# A nanobody against a sugar transporter subunit

The target was subunit IIA of the PTS lactose/cellobiose transporter from Symbiopectobacterium.

Target sequence: MVKAEEAAMEILVNADESRSLCLEALQAARHGQVEQANALMTSADRFARVAHQVQTQLVARETVVPMTSIMAHAQDHLMTSLLVRELANEMLHLYQR

Starting nanobody, numbered sequentially rather than by an antibody scheme: QLQLVESGGGLVQAGGSLRLSCTASGSTALMGWFRQGPGKEREFVASISVRNGNTYYVDSVKGRFTISRDNAKNTLYLQMNSLKSEDTAVYYCAAYTLTRDESYKHWGKGTRVTVSS

Modelled complex:
């Protein structure tokens, strides 16, 4: 059983890595490294799925999830990472015309 | 395999200060401190992101504890000031490492802090 604070740290670390990989993918694409950009996005997708799965499992198991400082940060980073991933995918398509 | 070695625990009078250290044997992405007091469940104390330096604290230690990290030494610190008896616990270092596609959590063995009145 994963406590809320441990779940928050897991969400945070995976969401942050996903976001970083998305940004690295855009850098690779700007330099013409399309294969590297796609590989980075694939890795980013895996980290994003883990972060979302941890959040989903926590909500499903708990009737009340405490909104501690670390949990609020984890939620913010999860949501921003999902947005960055969507935008990075669209931007990669623009670069790879 | 990542090794986490804590030090700095001990006996201290209420109102006193103590600094905990945790040295990691390799690169980490996120590090933090948890503690487990007598008869209690392990609870989060503080964390620091290695990439951006952001810190997070449980409310009960805000303003009294400071988490920091020396990147060159792969060493995590917890400066504990204005210690109270309720801070008595075994303090555990935790770290997340990353592979290409996964994250892994690691725990230290803990260091005991006893705050006497």
């Amino acid at each position: 059983m994963v406590k809320a604070e441990e779940a928050a740290m897991e969400i945070l670390v995976n969401a942050d890595e996903s976001r970083s990989l998305c940004l690295e993918a855009l850098q690779a694409a700007r330099h013409g490294q399309v294969e590297q950009a796609n590989a980075l996005m694939t890795s980013a997708d895996r980290f994003a799925r883990v972060a979302h799965q941890v959040q989903t499992q926590l909500v499903a198991r708990e009737t009340v999830v405490p909104m501690t400082s670390i949990m609020a940060h984890a939620q913010d980073h999860l949501m921003t990472s999902l947005l960055v991933r969507e935008l990075a995918n669209e931007m990669l398509h623009l670069y790879q015309r | 395999q990542l090794q986490l070695v804590e030090s700095g625990g001990g006996l201290v009078q209420a109102g006193g200060s103590l600094r905990l250290s945790c040295t990691a044997s390799g690169s980490t992405a996120l590090m933090g401190w948890f503690r487990q007091g007598p008869g209690k469940e392990r609870e989060f104390v503080a964390s620091i992101s290695v990439r951006n330096g952001n810190t997070y604290y449980v409310d009960s230690v805000k303003g009294r504890f400071t988490i920091s990290r020396d990147n060159a030494k792969n060493t995590l610190y917890l400066q504990m000031n204005s210690l109270k008896s309720e801070d008595t616990a075994v303090y555990y270092c935790a770290a997340y490492t990353l592979t290409r596609d996964e994250s892994y959590k690691h725990w230290g063995k803990g260091t005991r802090v006893t705050v006497s009145s």

All structures, and the effect of every mutation on binding, were predicted by computation rather than measured.

## Around the target's Met9 and Val13

The first candidate changed the binder's leucine 30 to valine and arginine 100 to asparagine. Leu30 had rested against the target's Met9 and Val13, while Arg100 had grazed its Ser43 and Phe47. Computed binding went down relative to the starting design, which remained the baseline. The binder shifted, and its Val30 reached only target Val13. The shorter side chain may have covered this nonpolar patch less well, though the two mutations were not separated.

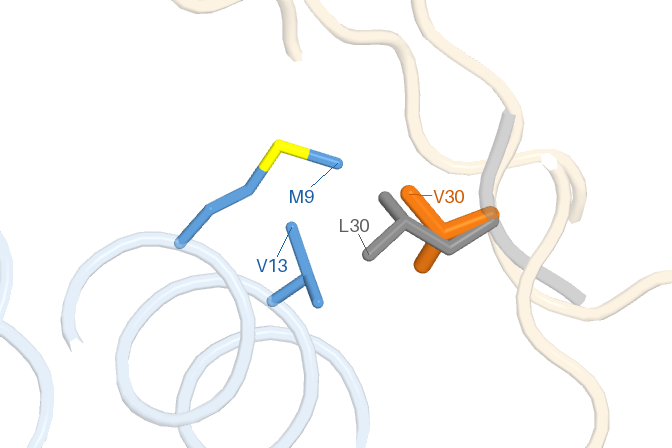
Leucine 30 (gray) to valine (orange) beside target Met9 and Val13 (blue), with the old binder laid onto the new pose. Throughout, dashed lines are the polar contacts of just the one model drawn; the discussion ignores those that don't recur across predictions.

The second candidate combined leucine 30 to isoleucine, asparagine 54 to isoleucine and arginine 100 to alanine. Unlike the other two, Asn54 had lacked a consistent partner. The result was a predicted loss. Ile30 also missed target Met9, the binder moved, and hydrogen bonds to target Asn14 and Ser43 disappeared. Valine and isoleucine both branch next to the backbone, a shape that may suit position 30 poorly.

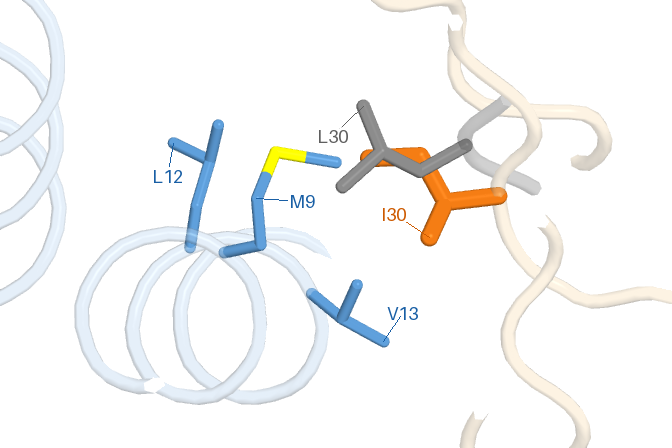
Leucine 30 to isoleucine, with target Met9, Leu12 and Val13.

Next came leucine 30 to arginine alone, at the same nonpolar patch. Computed binding fell. Arg30 kept both of leucine's contacts and added a salt bridge to target Asp16. Other contacts formed too, although binder Asp101 lost its hydrogen bond to target Ser43. These changes did not readily explain the loss.

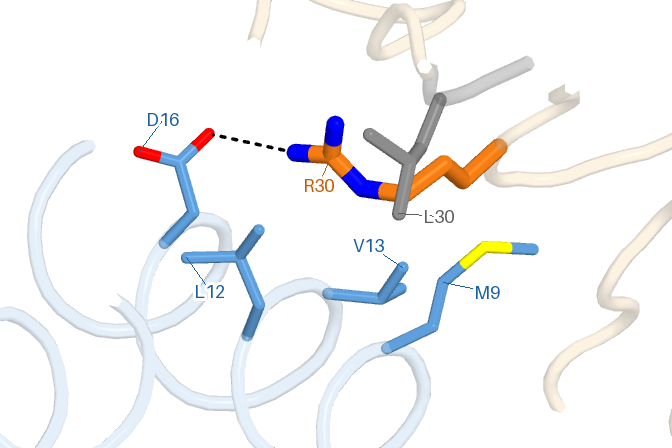
Leucine 30 to arginine, with target Met9, Leu12, Val13 and Asp16.

The fourth candidate changed tyrosine 96 to phenylalanine, threonine 99 to serine and lysine 105 to leucine. Tyr96 had lain across target Met9, Glu10 and Val13, Thr99 had brushed target Phe47, and Lys105 had formed a salt bridge with target Glu6. A predicted gain made this the new baseline. Phe96 kept the same partners, Ser99 made no lasting contact, and Leu105 leaned on Glu6 without the charge pairing. Elsewhere, binder Arg51 gained a salt bridge to target Glu24. A less polar binding face may have been easier to bury.

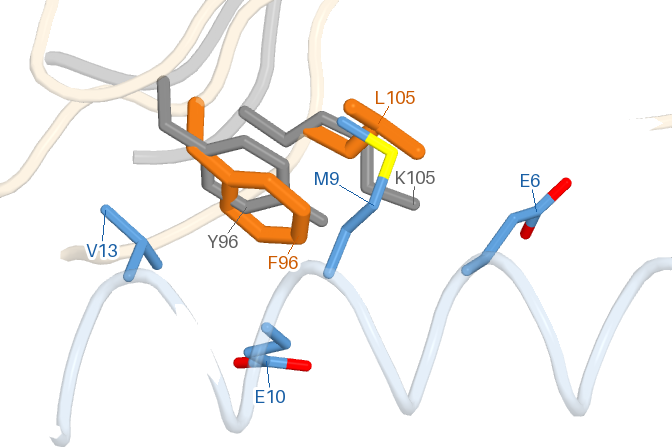
Tyrosine 96 to phenylalanine and lysine 105 to leucine, with target Glu6, Met9, Glu10 and Val13.

Phenylalanine 96 to tyrosine then restored the hydroxyl to the ring over target Met9, Glu10 and Val13. Computed binding went down sharply. Tyr96 held those contacts and even formed a hydrogen bond to the backbone of target Glu6, which perhaps failed to repay the cost of stripping water from the hydroxyl. This isolated reversal showed that Phe96 mattered to the baseline.

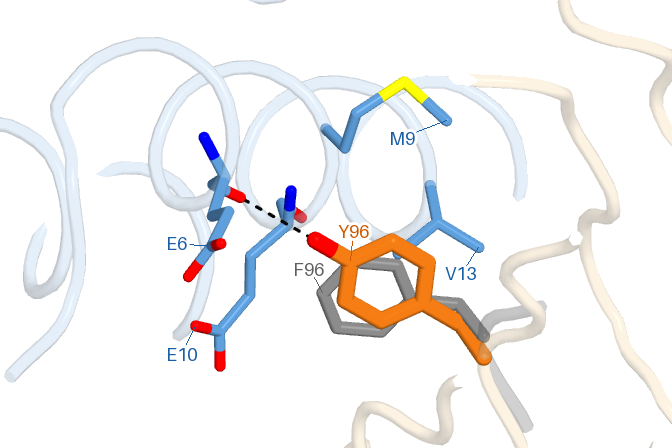
Phenylalanine 96 to tyrosine, with target Glu6, Met9, Glu10 and Val13.

## Along the target's Leu12, Asp16 and Glu17

Another candidate joined leucine 30 to isoleucine with serine 47 to phenylalanine and asparagine 54 to serine. In the baseline, Leu30 covered target Met9, Leu12 and Val13, Ser47 skimmed target Leu12 and Ile70, and Asn54 just reached target His77. The predicted loss was large. The binder's new Phe47 settled against Leu12 and Ile70, but Ile30 retained only Val13, and binder Tyr56 lost its hydrogen bond to the backbone of target Ser69. Poorer coverage by position 30, or crowding by the new ring, could have been responsible.

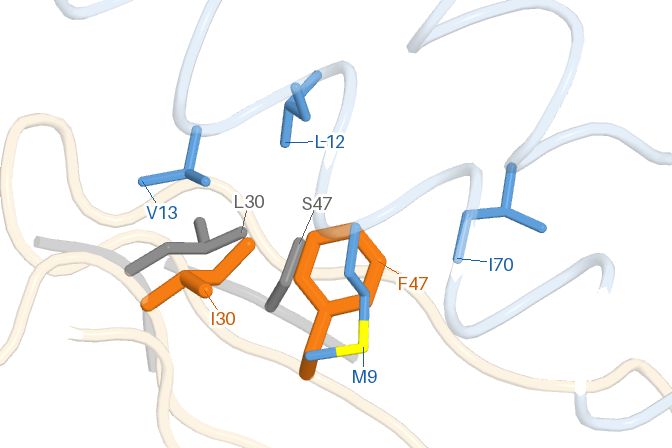
Leucine 30 to isoleucine and serine 47 to phenylalanine, with target Met9, Leu12, Val13 and Ile70.

Leucine 30 to arginine was then tried on this baseline, replacing the side chain that spanned target Met9, Leu12 and Val13. Computed binding went up, and the mutation was kept. Arg30 preserved that packing and formed a salt bridge with target Asp16. Its long hydrocarbon stem and charged tip plausibly suited a nonpolar patch bordered by an acid. Since the same mutation had hurt the starting design, its value evidently depended on the surrounding sequence.

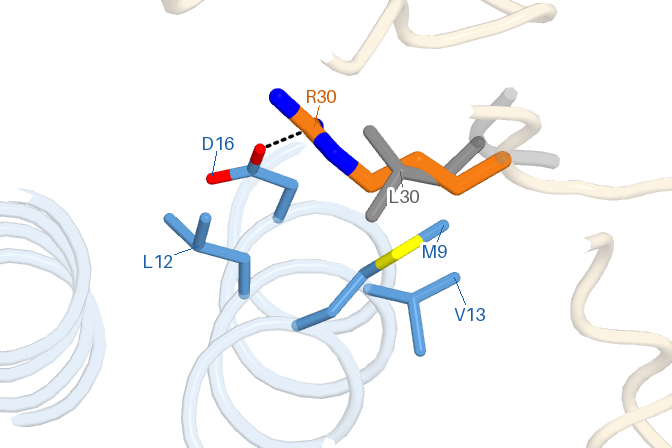
Leucine 30 to arginine, with target Met9, Leu12, Val13 and Asp16.

Asparagine 54 to glutamate altered a residue that now lightly touched target Arg19. It brought a predicted gain and entered the baseline. Glu54 formed a hydrogen bond with target His73, which apparently outweighed the drawback of lying near the like charge of target Asp16.

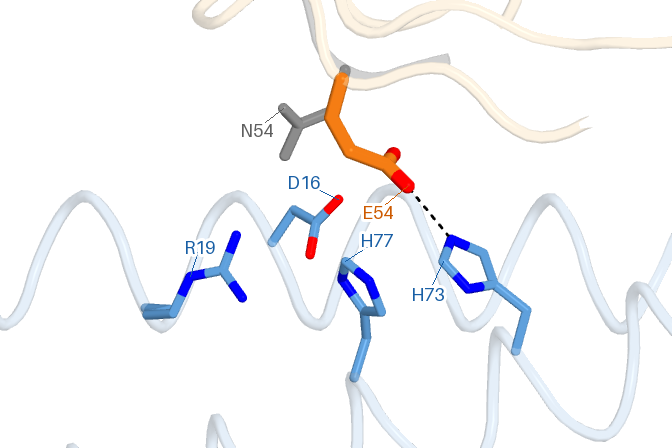
Asparagine 54 to glutamate, with target Asp16, Arg19, His73 and His77.

The ninth candidate paired arginine 51 to tyrosine with leucine 105 to isoleucine. Arg51 had made salt bridges to target Glu17 and Glu24 and a hydrogen bond to target Ser20, while Leu105 had rested on target Glu6. Computed binding dropped steeply. Tyr51 still bonded to Ser20 but could not replace the salt bridges, and Ile105 scarcely met Glu6. Lost charge pairing was a likely cause, possibly compounded by looser packing.

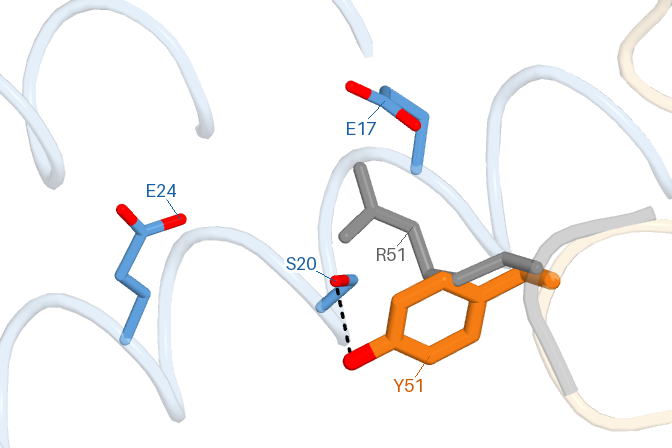
Arginine 51 to tyrosine, with target Glu17, Ser20 and Glu24.

## The target's Met9 and the helix bearing Ile70

Glycine 32 to methionine came together with glutamate 102 to arginine. Gly32 had hardly reached target Met9, and Glu102 had no regular contact. Computed binding rose, and both mutations were carried forward. Met32 lay against Met9, which also regained contact with binder Phe44 while losing binder Phe34. Arg102 only grazed target Val50. Methionine probably filled spare room, but the charge reversal may also have helped against this acidic target.

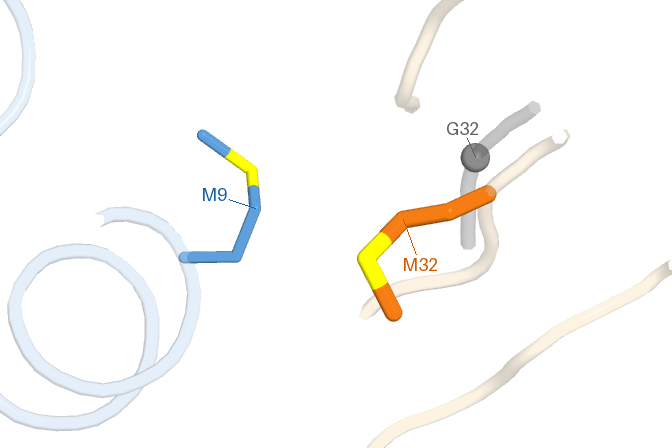
Glycine 32 to methionine, with target Met9.

The next candidate changed arginine 51 to tyrosine, tyrosine 56 to leucine and arginine 100 to lysine. Arg51 had paired with target Glu17 and Glu24, and Arg100 had lain against target Arg46. Tyr56 had contacted target Ile70 and His73 and formed hydrogen bonds to the backbone of Ser69 and Ile70. A predicted loss followed. Tyr51 offered only a hydrogen bond to Glu17, Leu56 kept the packing without the hydrogen bonds, and Lys100 retained just a backbone hydrogen bond to Arg46. The missing polar interactions were a plausible cause.

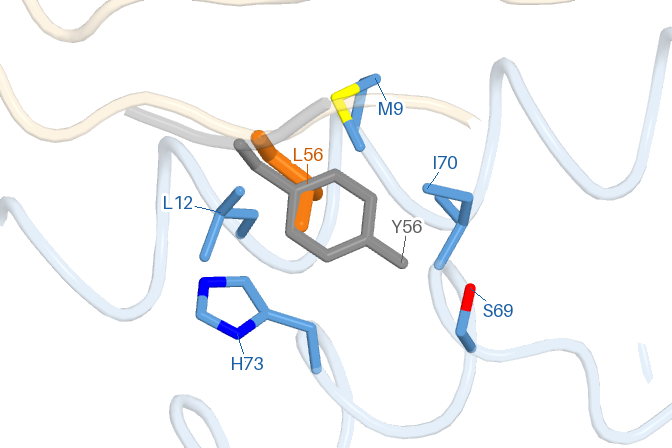
Tyrosine 56 to leucine, with target Met9, Leu12, Ser69, Ile70 and His73.

## From the target's Glu10 to Asp16 and Phe47

Tyrosine 56 to lysine was combined with serine 103 to arginine. Tyr56 had engaged target Ser69, Ile70 and His73, and Ser103 had made hydrogen bonds to target Glu10 and Asn14. Computed binding went far down. In a shifted pose, Lys56 paired with target Asp16 but sat near the positive Arg19, while Arg103 lay on target Phe47. The new contacts seemed a poor exchange for the hydrogen bonds given up at both sites.

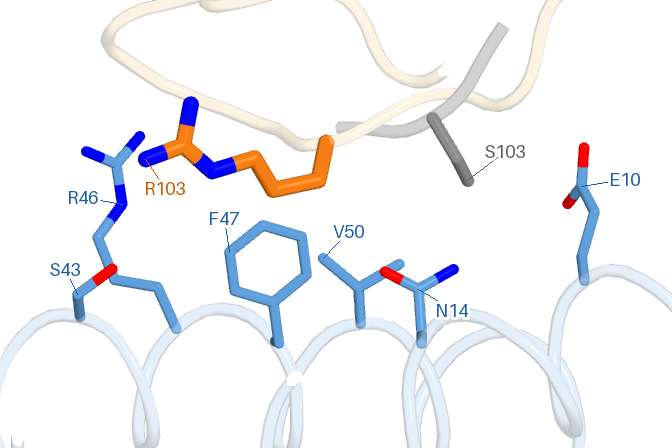
Serine 103 to arginine, with target Glu10, Asn14, Ser43, Arg46, Phe47 and Val50.

A further candidate carried arginine 30 to glutamate, methionine 32 to glycine and tyrosine 104 to lysine. Arg30 had contacted target Leu12, Val13 and Asp16, Met32 had covered target Met9, and Tyr104 had no stable partner. This produced a large predicted loss. Glu30 kept Val13 but set a negative charge beside Asp16, Gly32 gave up most contact with Met9, and Lys104 remained unengaged. Repulsion and lost packing may both have contributed.

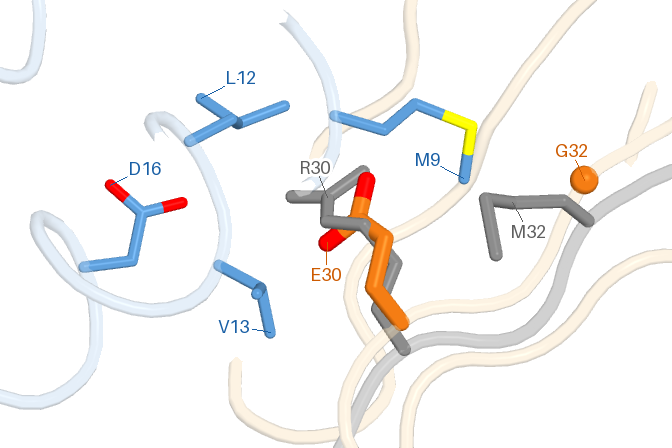
Arginine 30 to glutamate and methionine 32 to glycine, with target Met9, Leu12, Val13 and Asp16.

Leucine 98 to valine shortened a side chain lying among target Val13, Glu17 and Phe47. Computed binding went down. Val98 had the same partners, so the contacts gave no clear explanation, though the fit may have been less snug.

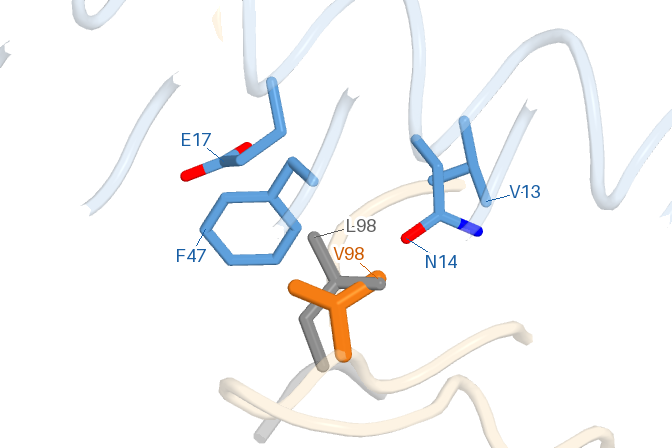
Leucine 98 to valine, with target Val13, Asn14, Glu17 and Phe47.

Tyrosine 56 to isoleucine and phenylalanine 96 to lysine replaced two rings, the first at target Ser69, Ile70 and His73 and the second over target Met9, Glu10 and Val13. The outcome was a heavy predicted loss. Ile56 lacked the hydrogen bonds to the target backbone, and Lys96 left Met9 while forming a salt bridge with Glu10. The binder shifted, and its Ser103 lost hold of Glu10. The new charge pair apparently could not make up for these disruptions.

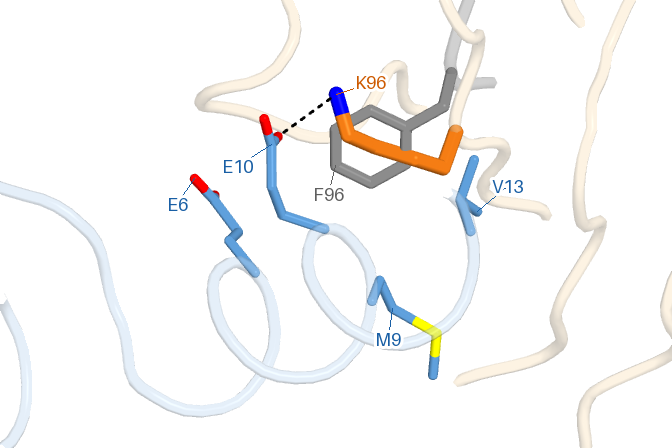
Phenylalanine 96 to lysine, with target Glu6, Met9, Glu10 and Val13.

Serine 103 to glutamine lengthened the residue bonded to target Glu10 and Asn14. Computed binding fell sharply. Gln103 made only glancing contacts and neither hydrogen bond, and binder Leu98 came away from target Val13. Like arginine, glutamine was probably too long to sit where the serine hydroxyl had.

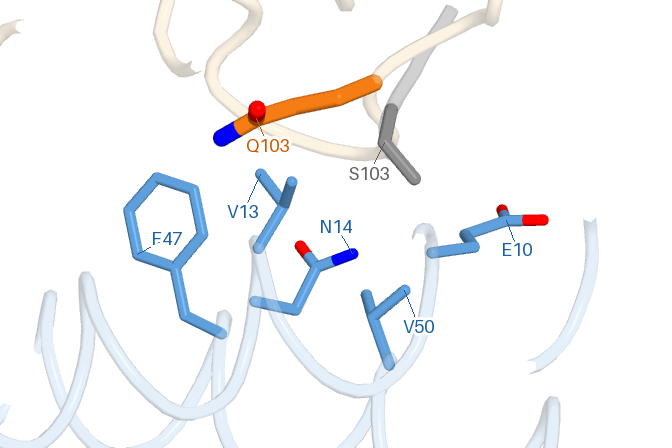
Serine 103 to glutamine, with target Glu10, Val13, Asn14, Phe47 and Val50.

## The interface as a whole

The best design was the tenth candidate, a large predicted gain over the start, with a confidently modelled interface. Its new residues were Arg30, Met32, Glu54, Phe96, Ser99, Arg102 and Leu105.

Final sequence: QLQLVESGGGLVQAGGSLRLSCTASGSTARMMWFRQGPGKEREFVASISVRNGETYYVDSVKGRFTISRDNAKNTLYLQMNSLKSEDTAVYYCAAFTLSRDRSYLHWGKGTRVTVSS

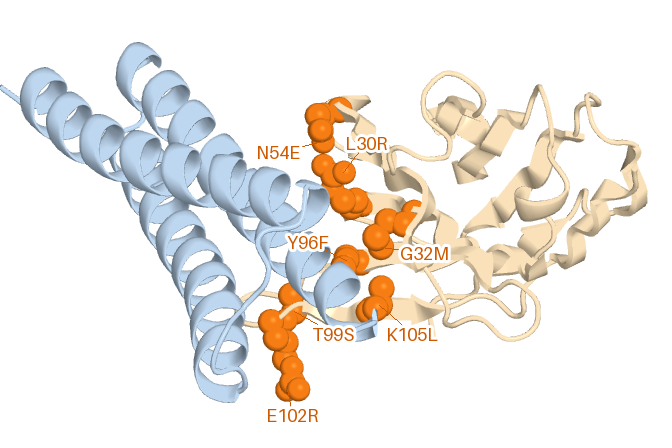
The final complex, with the target pale blue, the binder pale orange and the side chains that differ from the start as orange spheres.

The predictions favored a binder that covered the target's Met9 and Val13 with nonpolar side chains. Phe96 and Leu98 were each supported by a single mutation, whereas Met32 was only tested alongside others. Binder Phe44 extended this surface to target Ile70, and binder Phe34, Leu105 and Trp107 lay against target Glu6.

Around that center, they favored polar groups of matching reach and charge: Arg30 for target Asp16, given a suitable background, Arg51 for target Glu17 and Glu24, Glu54 for target His73, Tyr56 for the target backbone at Ser69 and Ile70, and the small Ser103 for target Glu10 and Asn14.

They disfavored tyrosine at binder position 96, valine at 98 and a longer side chain at 103. On the weaker evidence of combined mutations, they also argued against valine, isoleucine or glutamate at 30, lysine at 96, and replacing Arg51 or Tyr56.